Biochemist: The target is a Bacteroides protein of the 4'-phosphopantetheinyl transferase family, possibly a single domain of it. Which site does the binder cover?

Structural biologist: A mostly helical surface, with adjoining loops and strands. Every structure and binding outcome discussed here is computed rather than measured.

Biochemist: The target sequence is: MGRCAAHRALQTLQKEIVPILKGRDGEPIWPFDIVGSISHKDAIAVAAVGKKKRYKGIGVDIEDQTTILSKKEYSLFCTPKEMECIDKKKISPIDIFSRKEAIIKAYYTTYNKLYNWIDIDTINVSKGLNVTRMCTFKKENFIINLCCVEK

The starting nanobody is: QVQLQESGGGLVQPGGSLRLSCAASGDIRSINAMGWYRQAPGHQRELVAVKNTGDLTYYTESVKGRFTISRDNARKMVYLQMNSLKPEDTAVYYCNAARLRYTNGRIESTDYWGQGTQVTVSS

The two are predicted to dock like this:
Amino acid sequence: MGRCAAHRALQTLQKEIVPILKGRDGEPIWPFDIVGSISHKDAIAVAAVGKKKRYKGIGVDIEDQTTILSKKEYSLFCTPKEMECIDKKKISPIDIFSRKEAIIKAYYTTYNKLYNWIDIDTINVSKGLNVTRMCTFKKENFIINLCCVEK
Amino acid sequence: QVQLQESGGGLVQPGGSLRLSCAASGDIRSINAMGWYRQAPGHQRELVAVKNTGDLTYYTESVKGRFTISRDNARKMVYLQMNSLKPEDTAVYYCNAARLRYTNGRIESTDYWGQGTQVTVSS
Repeated sequence: MGRCAAHRALQTLQKEIVPILKGRDGEPIWPFDIVGSISHKDAIAVAAVGKKKRYKGIGVDIEDQTTILSKKEYSLFCTPKEMECIDKKKISPIDIFSRKEAIIKAYYTTYNKLYNWIDIDTINVSKGLNVTRMCTFKKENFIINLCCVEK
Repeated sequence: QVQLQESGGGLVQPGGSLRLSCAASGDIRSINAMGWYRQAPGHQRELVAVKNTGDLTYYTESVKGRFTISRDNARKMVYLQMNSLKPEDTAVYYCNAARLRYTNGRIESTDYWGQGTQVTVSS
């Protein structure tokens, strides 16, 4: 499932089809000039890829946007500004969580560091010298967040 | 394993103050937040105040401006200063420590609870 999504993503980004090798744990091994990320939820998988010459890191996350998180649960990972946005109904808690997951994945590759959810501020995502971009896609009951860190 | 012990409850008149204390022991390094919950007879346990490992300090609306949560990491203590107490604040107050996990696409909370301390606001 994830390999098929990764293969389709490679085709859309570059016209040459290359084999997607399998790592020890079944994760895809990207071609040497590609950065990418895969996420799955239930029976659905999504993948995002980009060229290393343009991107330092890419992270993608898919979640069921009907997921209900209690205030107890989202207080464990939210910043004060994020809590305020949730209370004002500007964004759902699951959307914030998904954005943090996408950013964490992108930052893992970019900075060689595993961030915790609380280390990520989804309101102000640009950090350091690198430009960080967020894209959100909604289809049916799913929300997909994509984070790209540009060179 | 995290163990929590509350103290400081009691009987107080409306308008009075109490300070609750929670002593934590065990492996608290994996804890994402600590806080206070309360349960009145016939009601579900509700969040009162929480402080996560970042910058969040959150209070439920009914206590905002009257209650203050604080933490002494060196002594592994969490406090709840309760001022301007009202009869509606009468409840058993529980200290909570929580760890967030994300496994198999599911967000889960692992919670540790104290035994509770009774706060009664009555004339």

Numbering runs sequentially along each chain, without an antibody scheme. Each design is compared with the parent, the best so far. What happens with L56->F in CDR2 plus I107->F in CDR3?

Structural biologist: L56 rests against the target's S75, P80 and M83, and I107 against its L69 and F97. Predicted binding is unchanged, so the parent stays. F56 keeps the same partners, and F107 also reaches the target's T67 and I94. Both patches seem to accept a ring, though lost contacts elsewhere may offset any gain.

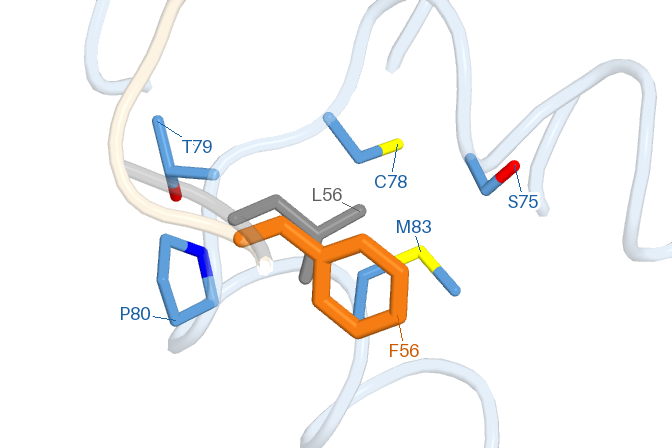
L56->F beside target S75, P80 and M83, with the old side chain gray, the new one orange and target residues blue. Each close-up shows one of several predicted models, with close polar atoms joined by dashes; some don't hold up in repeat predictions, and the text doesn't count them.

Biochemist: And L56->A with D111->N in CDR3?

Structural biologist: L56 covers the target's P80 and M83, while D111 forms a salt bridge with its K72. Predicted binding is greatly reduced, and the complex cannot be modelled reliably. Less hydrophobic bulk, the missing charge or both could be responsible.

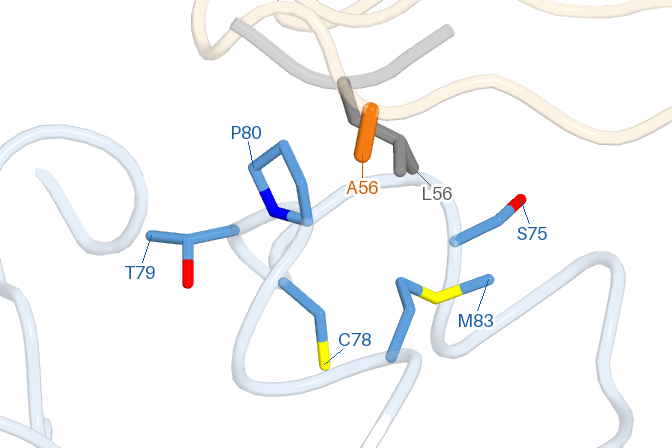
L56->A near target S75, P80 and M83.

Biochemist: What about N52->P and Y58->N, both in CDR2?

Structural biologist: N52 hydrogen-bonds to the target's backbone at S75 and C78 and touches its I118. Y58 hydrogen-bonds to target K71 and lies against M83. The pair greatly reduces predicted binding, leaving no dependable placement. Proline cannot donate hydrogen bonds and asparagine lacks tyrosine's reach, so either could matter.

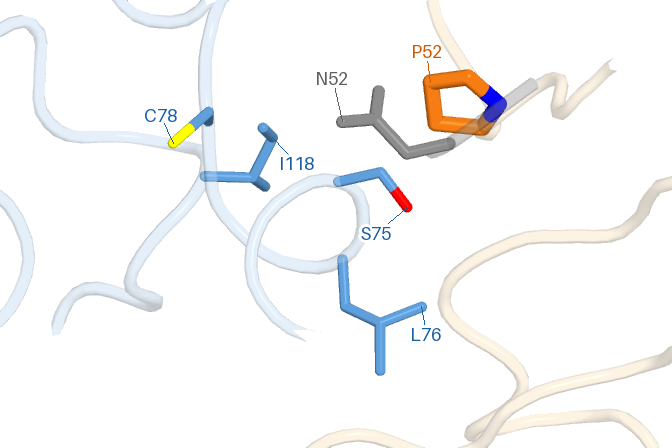
N52->P laid onto the parent's pose, near target S75, L76, C78 and I118.

Biochemist: How does T53->I in CDR2 fare alone?

Structural biologist: T53 only grazes the target's I118. Predicted binding is sharply reduced, with no trustworthy complex. So faint a contact does not explain this; perhaps threonine helps shape the loop.

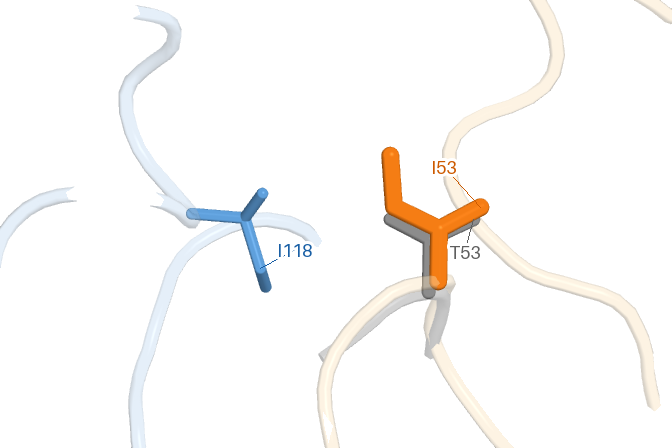
T53->I near target I118.

Biochemist: Suppose N52->T comes with L100->V in CDR3.

Structural biologist: N52 holds the target backbone at S75 and C78, and L100 nestles among target L76, F77 and W117. Here predicted binding is greatly reduced, and the binder's position is uncertain. Both replacements are shorter and branch close to the backbone, so either may fall short of its partners.

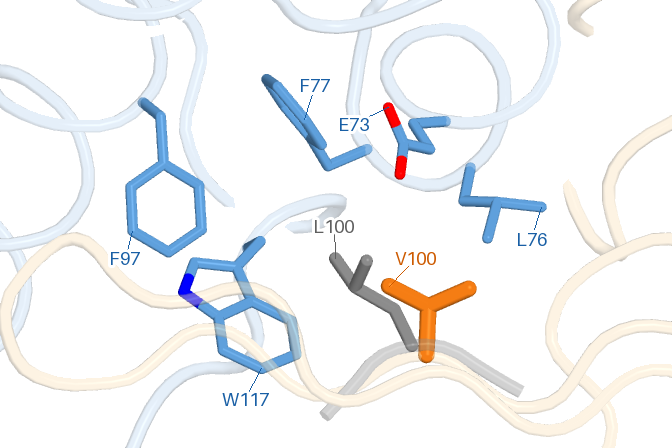
L100->V laid onto the parent's pose, near target L76, F77 and W117.

Biochemist: What does L56->F do alongside G105->S in CDR3?

Structural biologist: L56 meets target S75, P80 and M83, and the backbone of G105 hydrogen-bonds to target K41. Predicted binding is reduced. Those contacts survive, and S105 adds a hydrogen bond to the target's H40 backbone. Since F56 also appears in a neutral design, suspicion falls on losing glycine's flexibility, though neither change is isolated.

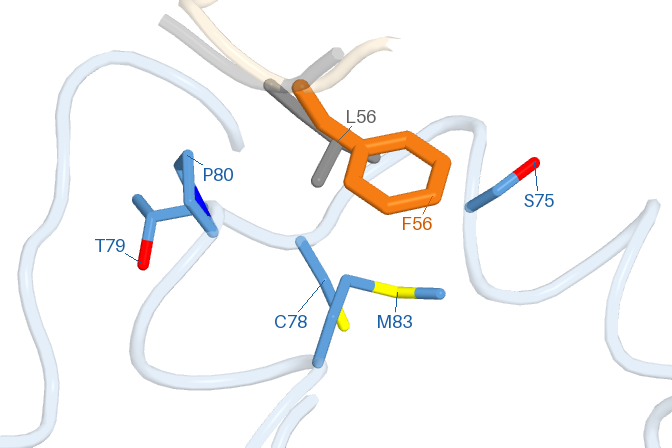
L56->F near target S75, P80 and M83.

Biochemist: And L56->W with its CDR2 neighbour T57->I?

Structural biologist: L56 has those same partners, while T57 makes no lasting target contact. Predicted binding is improved, and this becomes the parent. W56 spans target S75, P80 and M83 and extends to K71, although the binder's Y58 loses its hydrogen bond to that lysine. I57 stays clear of the target. The broad indole plausibly covers the patch better, but I57 could contribute indirectly.

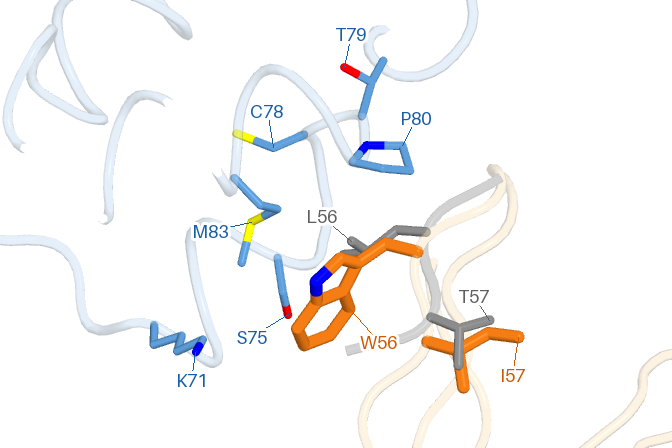
L56->W and T57->I, with target K71, S75, P80 and M83.

Biochemist: From that parent, what follows from L100->I and Y102->S in CDR3?

Structural biologist: L100 contacts target L76, F77 and W117. Y102 lies against target F97, E101 and W117 and hydrogen-bonds to E63. Together the changes greatly reduce predicted binding. I100 keeps its partners, but S102 loses E63 and E101. Serine's short reach is the likelier cause, though isoleucine's shape may also cost something.

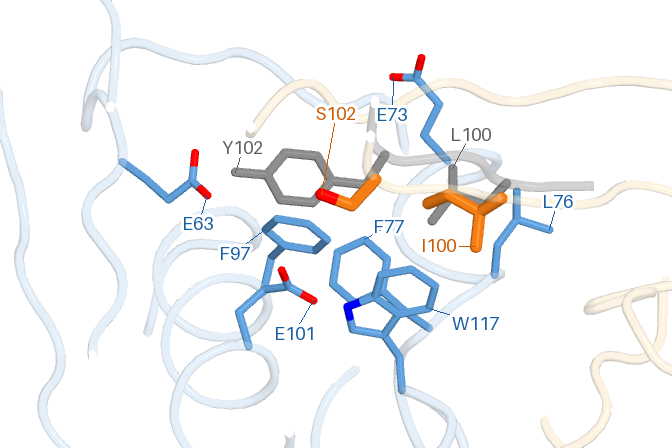
L100->I and Y102->S among target E63, L76, F77, F97, E101 and W117.

Biochemist: What about just I107->L?

Structural biologist: I107 leans on the target's L69 and F97. With leucine, predicted binding is reduced. L107 keeps both and adds target W117, so the contacts do not account for the loss. Moving the branch point may subtly worsen the fit.

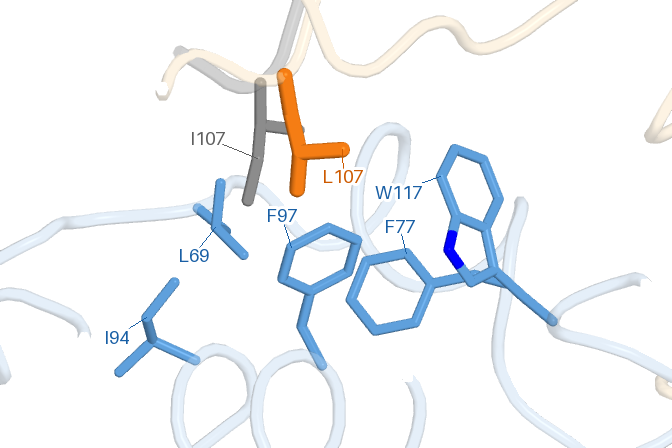
I107->L near target L69, F97 and W117.

Biochemist: And D55->S in CDR2 with I107->V?

Structural biologist: In this parent D55 just brushes target P80, while I107 meets L69 and F97. Predicted binding is much reduced. The partners stay the same, leaving the cause unclear. Valine may fill the space less well, or aspartate may support CDR2's conformation.

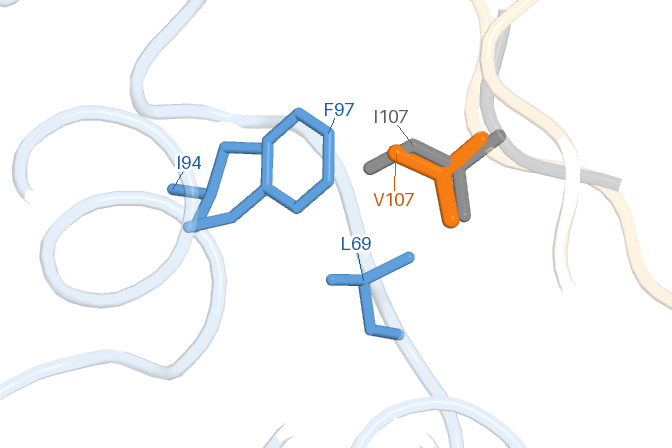
I107->V near target L69, I94 and F97.

Biochemist: What does R99->F in CDR3 do?

Structural biologist: R99 has only a glancing contact with target L76. The change reduces predicted binding. F99 is just as marginal, so the ring gains no real partner. Arginine may serve the binder's own loop, but the contacts give no explanation.

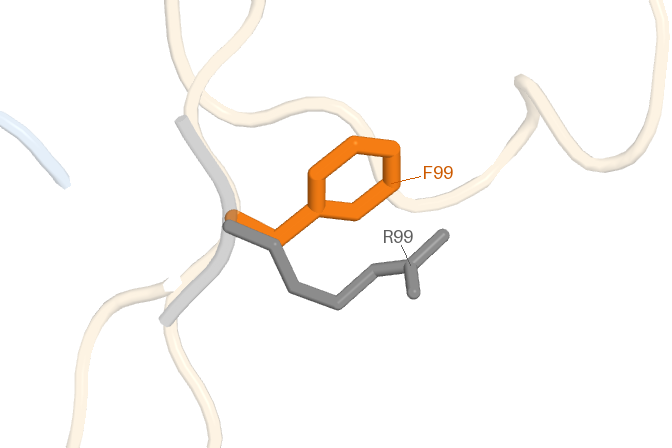
R99->F, with no target residue close enough to be drawn.

Biochemist: How about L100->R with Y102->H?

Structural biologist: L100 sits among target L76, F77 and W117, and Y102 reaches from F97 and W117 to E63 and E101. Predicted binding is severely reduced, and no reliable arrangement emerges. A charge among those hydrophobic side chains is probably costly, and histidine may be too short for E63.

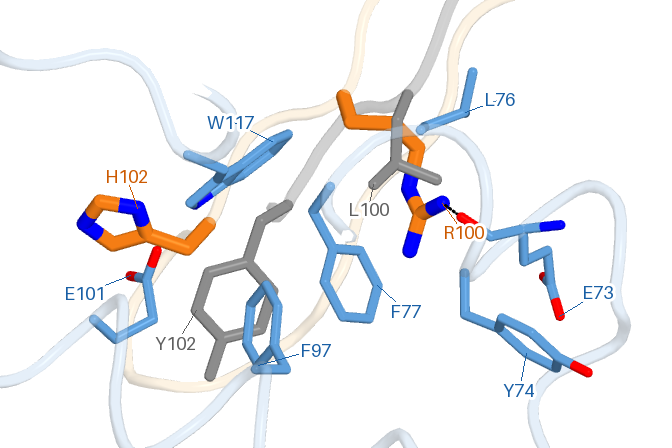
L100->R and Y102->H near target L76, F77, F97, E101 and W117.

Biochemist: And W56->M together with L100->E?

Structural biologist: W56 covers target K71, S75, P80 and M83, and L100 occupies the hydrophobic cluster around target F77. Predicted binding is greatly reduced, with the docking unresolved. Burying a carboxylate is usually unfavorable, and methionine offers less surface than tryptophan; their shares cannot be separated.

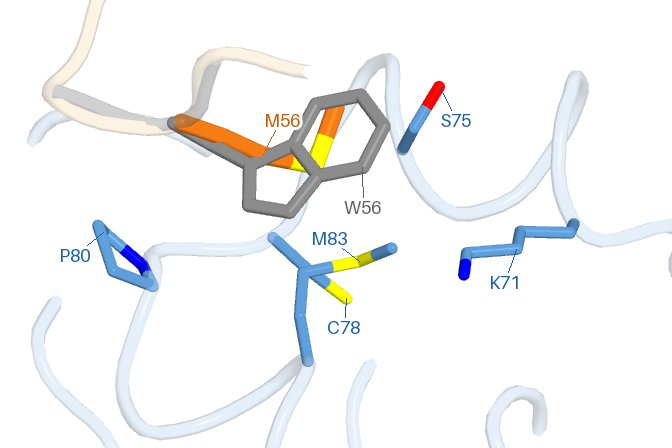
W56->M laid onto the parent's pose, near target K71, S75, P80 and M83.

Biochemist: What happens with G54->A in CDR2?

Structural biologist: G54 hardly reaches the target's I118. Alanine improves predicted binding, and this design becomes the parent. A54 fits against target T79 and I118. The binder's N32 in CDR1 also gains hydrogen bonds to target N116 and the L76 backbone, and framework Y37 gains one to target K72. The methyl group probably fills a small gap and may steady the loop.

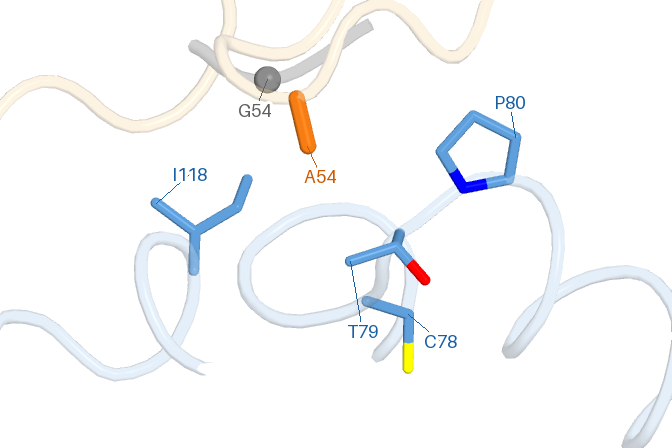
G54->A near target T79, P80 and I118.

Biochemist: With A54 in place, what about S109->V in CDR3?

Structural biologist: S109 skims target K72 and L76. Predicted binding is essentially unchanged, so the change is not kept. V109 touches target E73 and L76, but hydrophobic contact beside a charged residue may bring little net benefit.

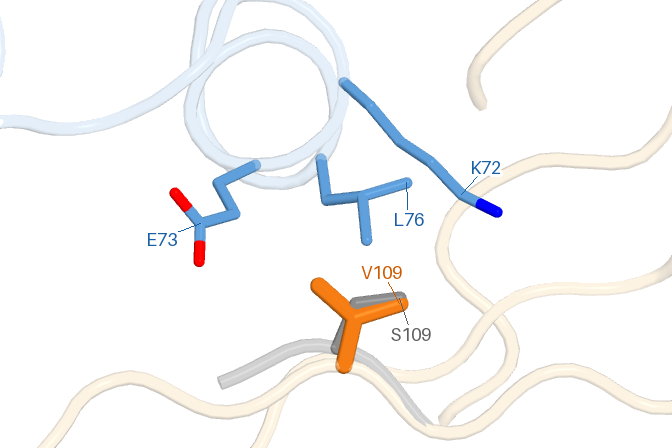
S109->V near target K72, E73 and L76.

Biochemist: And N52->H with G105->K?

Structural biologist: N52 bonds to the target backbone at S75 and C78, and G105's backbone bonds to target K41. The result is greatly reduced predicted binding. K105 forms salt bridges with target D61 and E63, but H52 loses the C78 bond, the binder shifts, and its N32 lets go of target L76 and N116. The new charge pairs apparently cannot repay the disturbed fit, whichever change causes it.

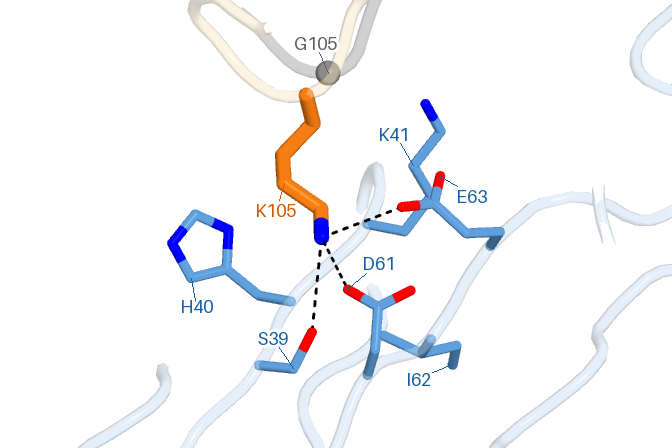
G105->K near target S39, K41, D61 and E63.

Biochemist: How do W56->Y and Y102->R fare?

Structural biologist: W56 stretches from target K71 to M83, while Y102 bonds to target E63 and lies against F97, E101 and W117. They leave predicted binding about unchanged, and the parent stays. Y56 loses only K71. R102 retains F97 and W117 and forms salt bridges with E63 and E101, but approaches the target's positive K41. Gains and losses may cancel.

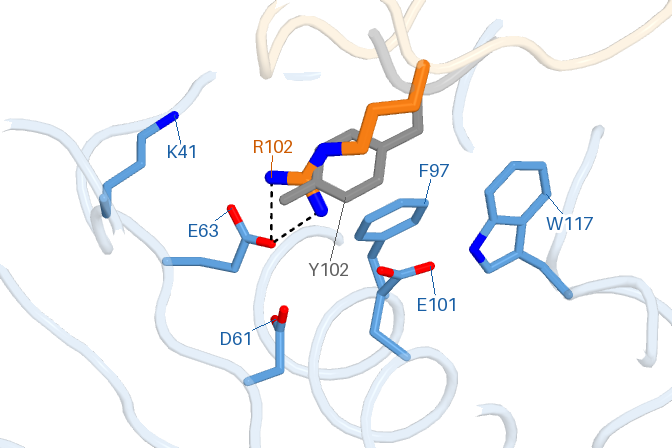
Y102->R among target K41, E63, F97, E101 and W117.

Biochemist: What about A54->L with L100->E?

Structural biologist: A54 tucks against target T79 and I118, and L100 against L76, F77 and W117. Predicted binding is greatly reduced, without a credible bound structure. Both designs containing E100 behave this way, which points toward the buried charge, though leucine may also crowd position 54.

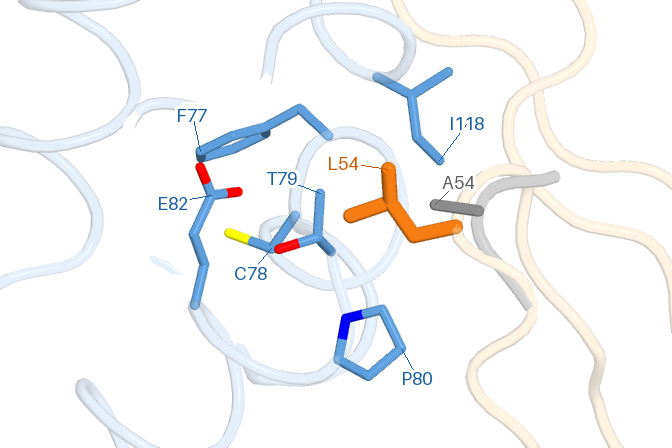
A54->L laid onto the parent's pose, near target T79, P80 and I118.

Biochemist: Which design is best overall?

Structural biologist: The one carrying G54->A, L56->W and T57->I. Its predicted binding is greatly improved over the start, and its interface is modelled with confidence.

Its sequence is: QVQLQESGGGLVQPGGSLRLSCAASGDIRSINAMGWYRQAPGHQRELVAVKNTADWIYYTESVKGRFTISRDNARKMVYLQMNSLKPEDTAVYYCNAARLRYTNGRIESTDYWGQGTQVTVSS

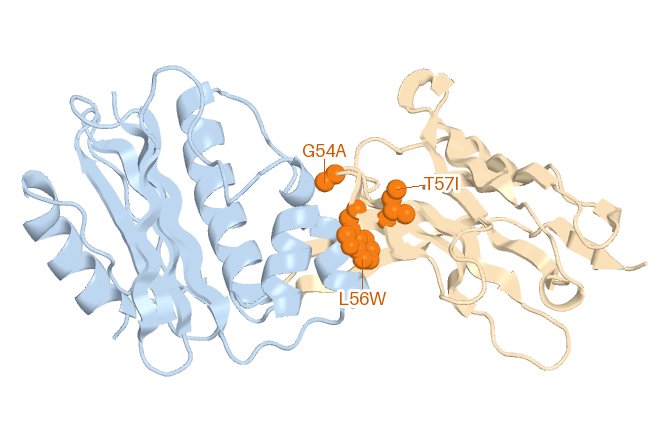
The final complex, with the target pale blue, the binder pale orange and side chains that differ from the start as orange spheres.

Biochemist: So what does this target want from a binder?

Structural biologist: In CDR2, the predictions favor asparagine at 52 for the target backbone at S75 and C78, alanine at 54 against target T79 and I118, and a large aromatic at 56 over target P80 and M83, with tryptophan accompanied by I57 in the best design.

In CDR3, they favor leucine at 100 for target L76, F77 and W117, and isoleucine at 107 for L69 and F97. Position 102 suits a long side chain that covers the target's aromatics and bonds to its E63: tyrosine, or possibly arginine. The best design also keeps G105 beside target K41 and D111 paired with target K72, while its N32 and Y37 add hydrogen bonds.

The predictions argue against charge at 100, shrinking the main contact residues, and replacing N52 or G105, although that evidence comes from paired changes. They also disfavor T53->I and R99->F, despite how little those positions touch the target, and even the conservative I107->L. Extra contacts alone do not ensure improved predicted binding.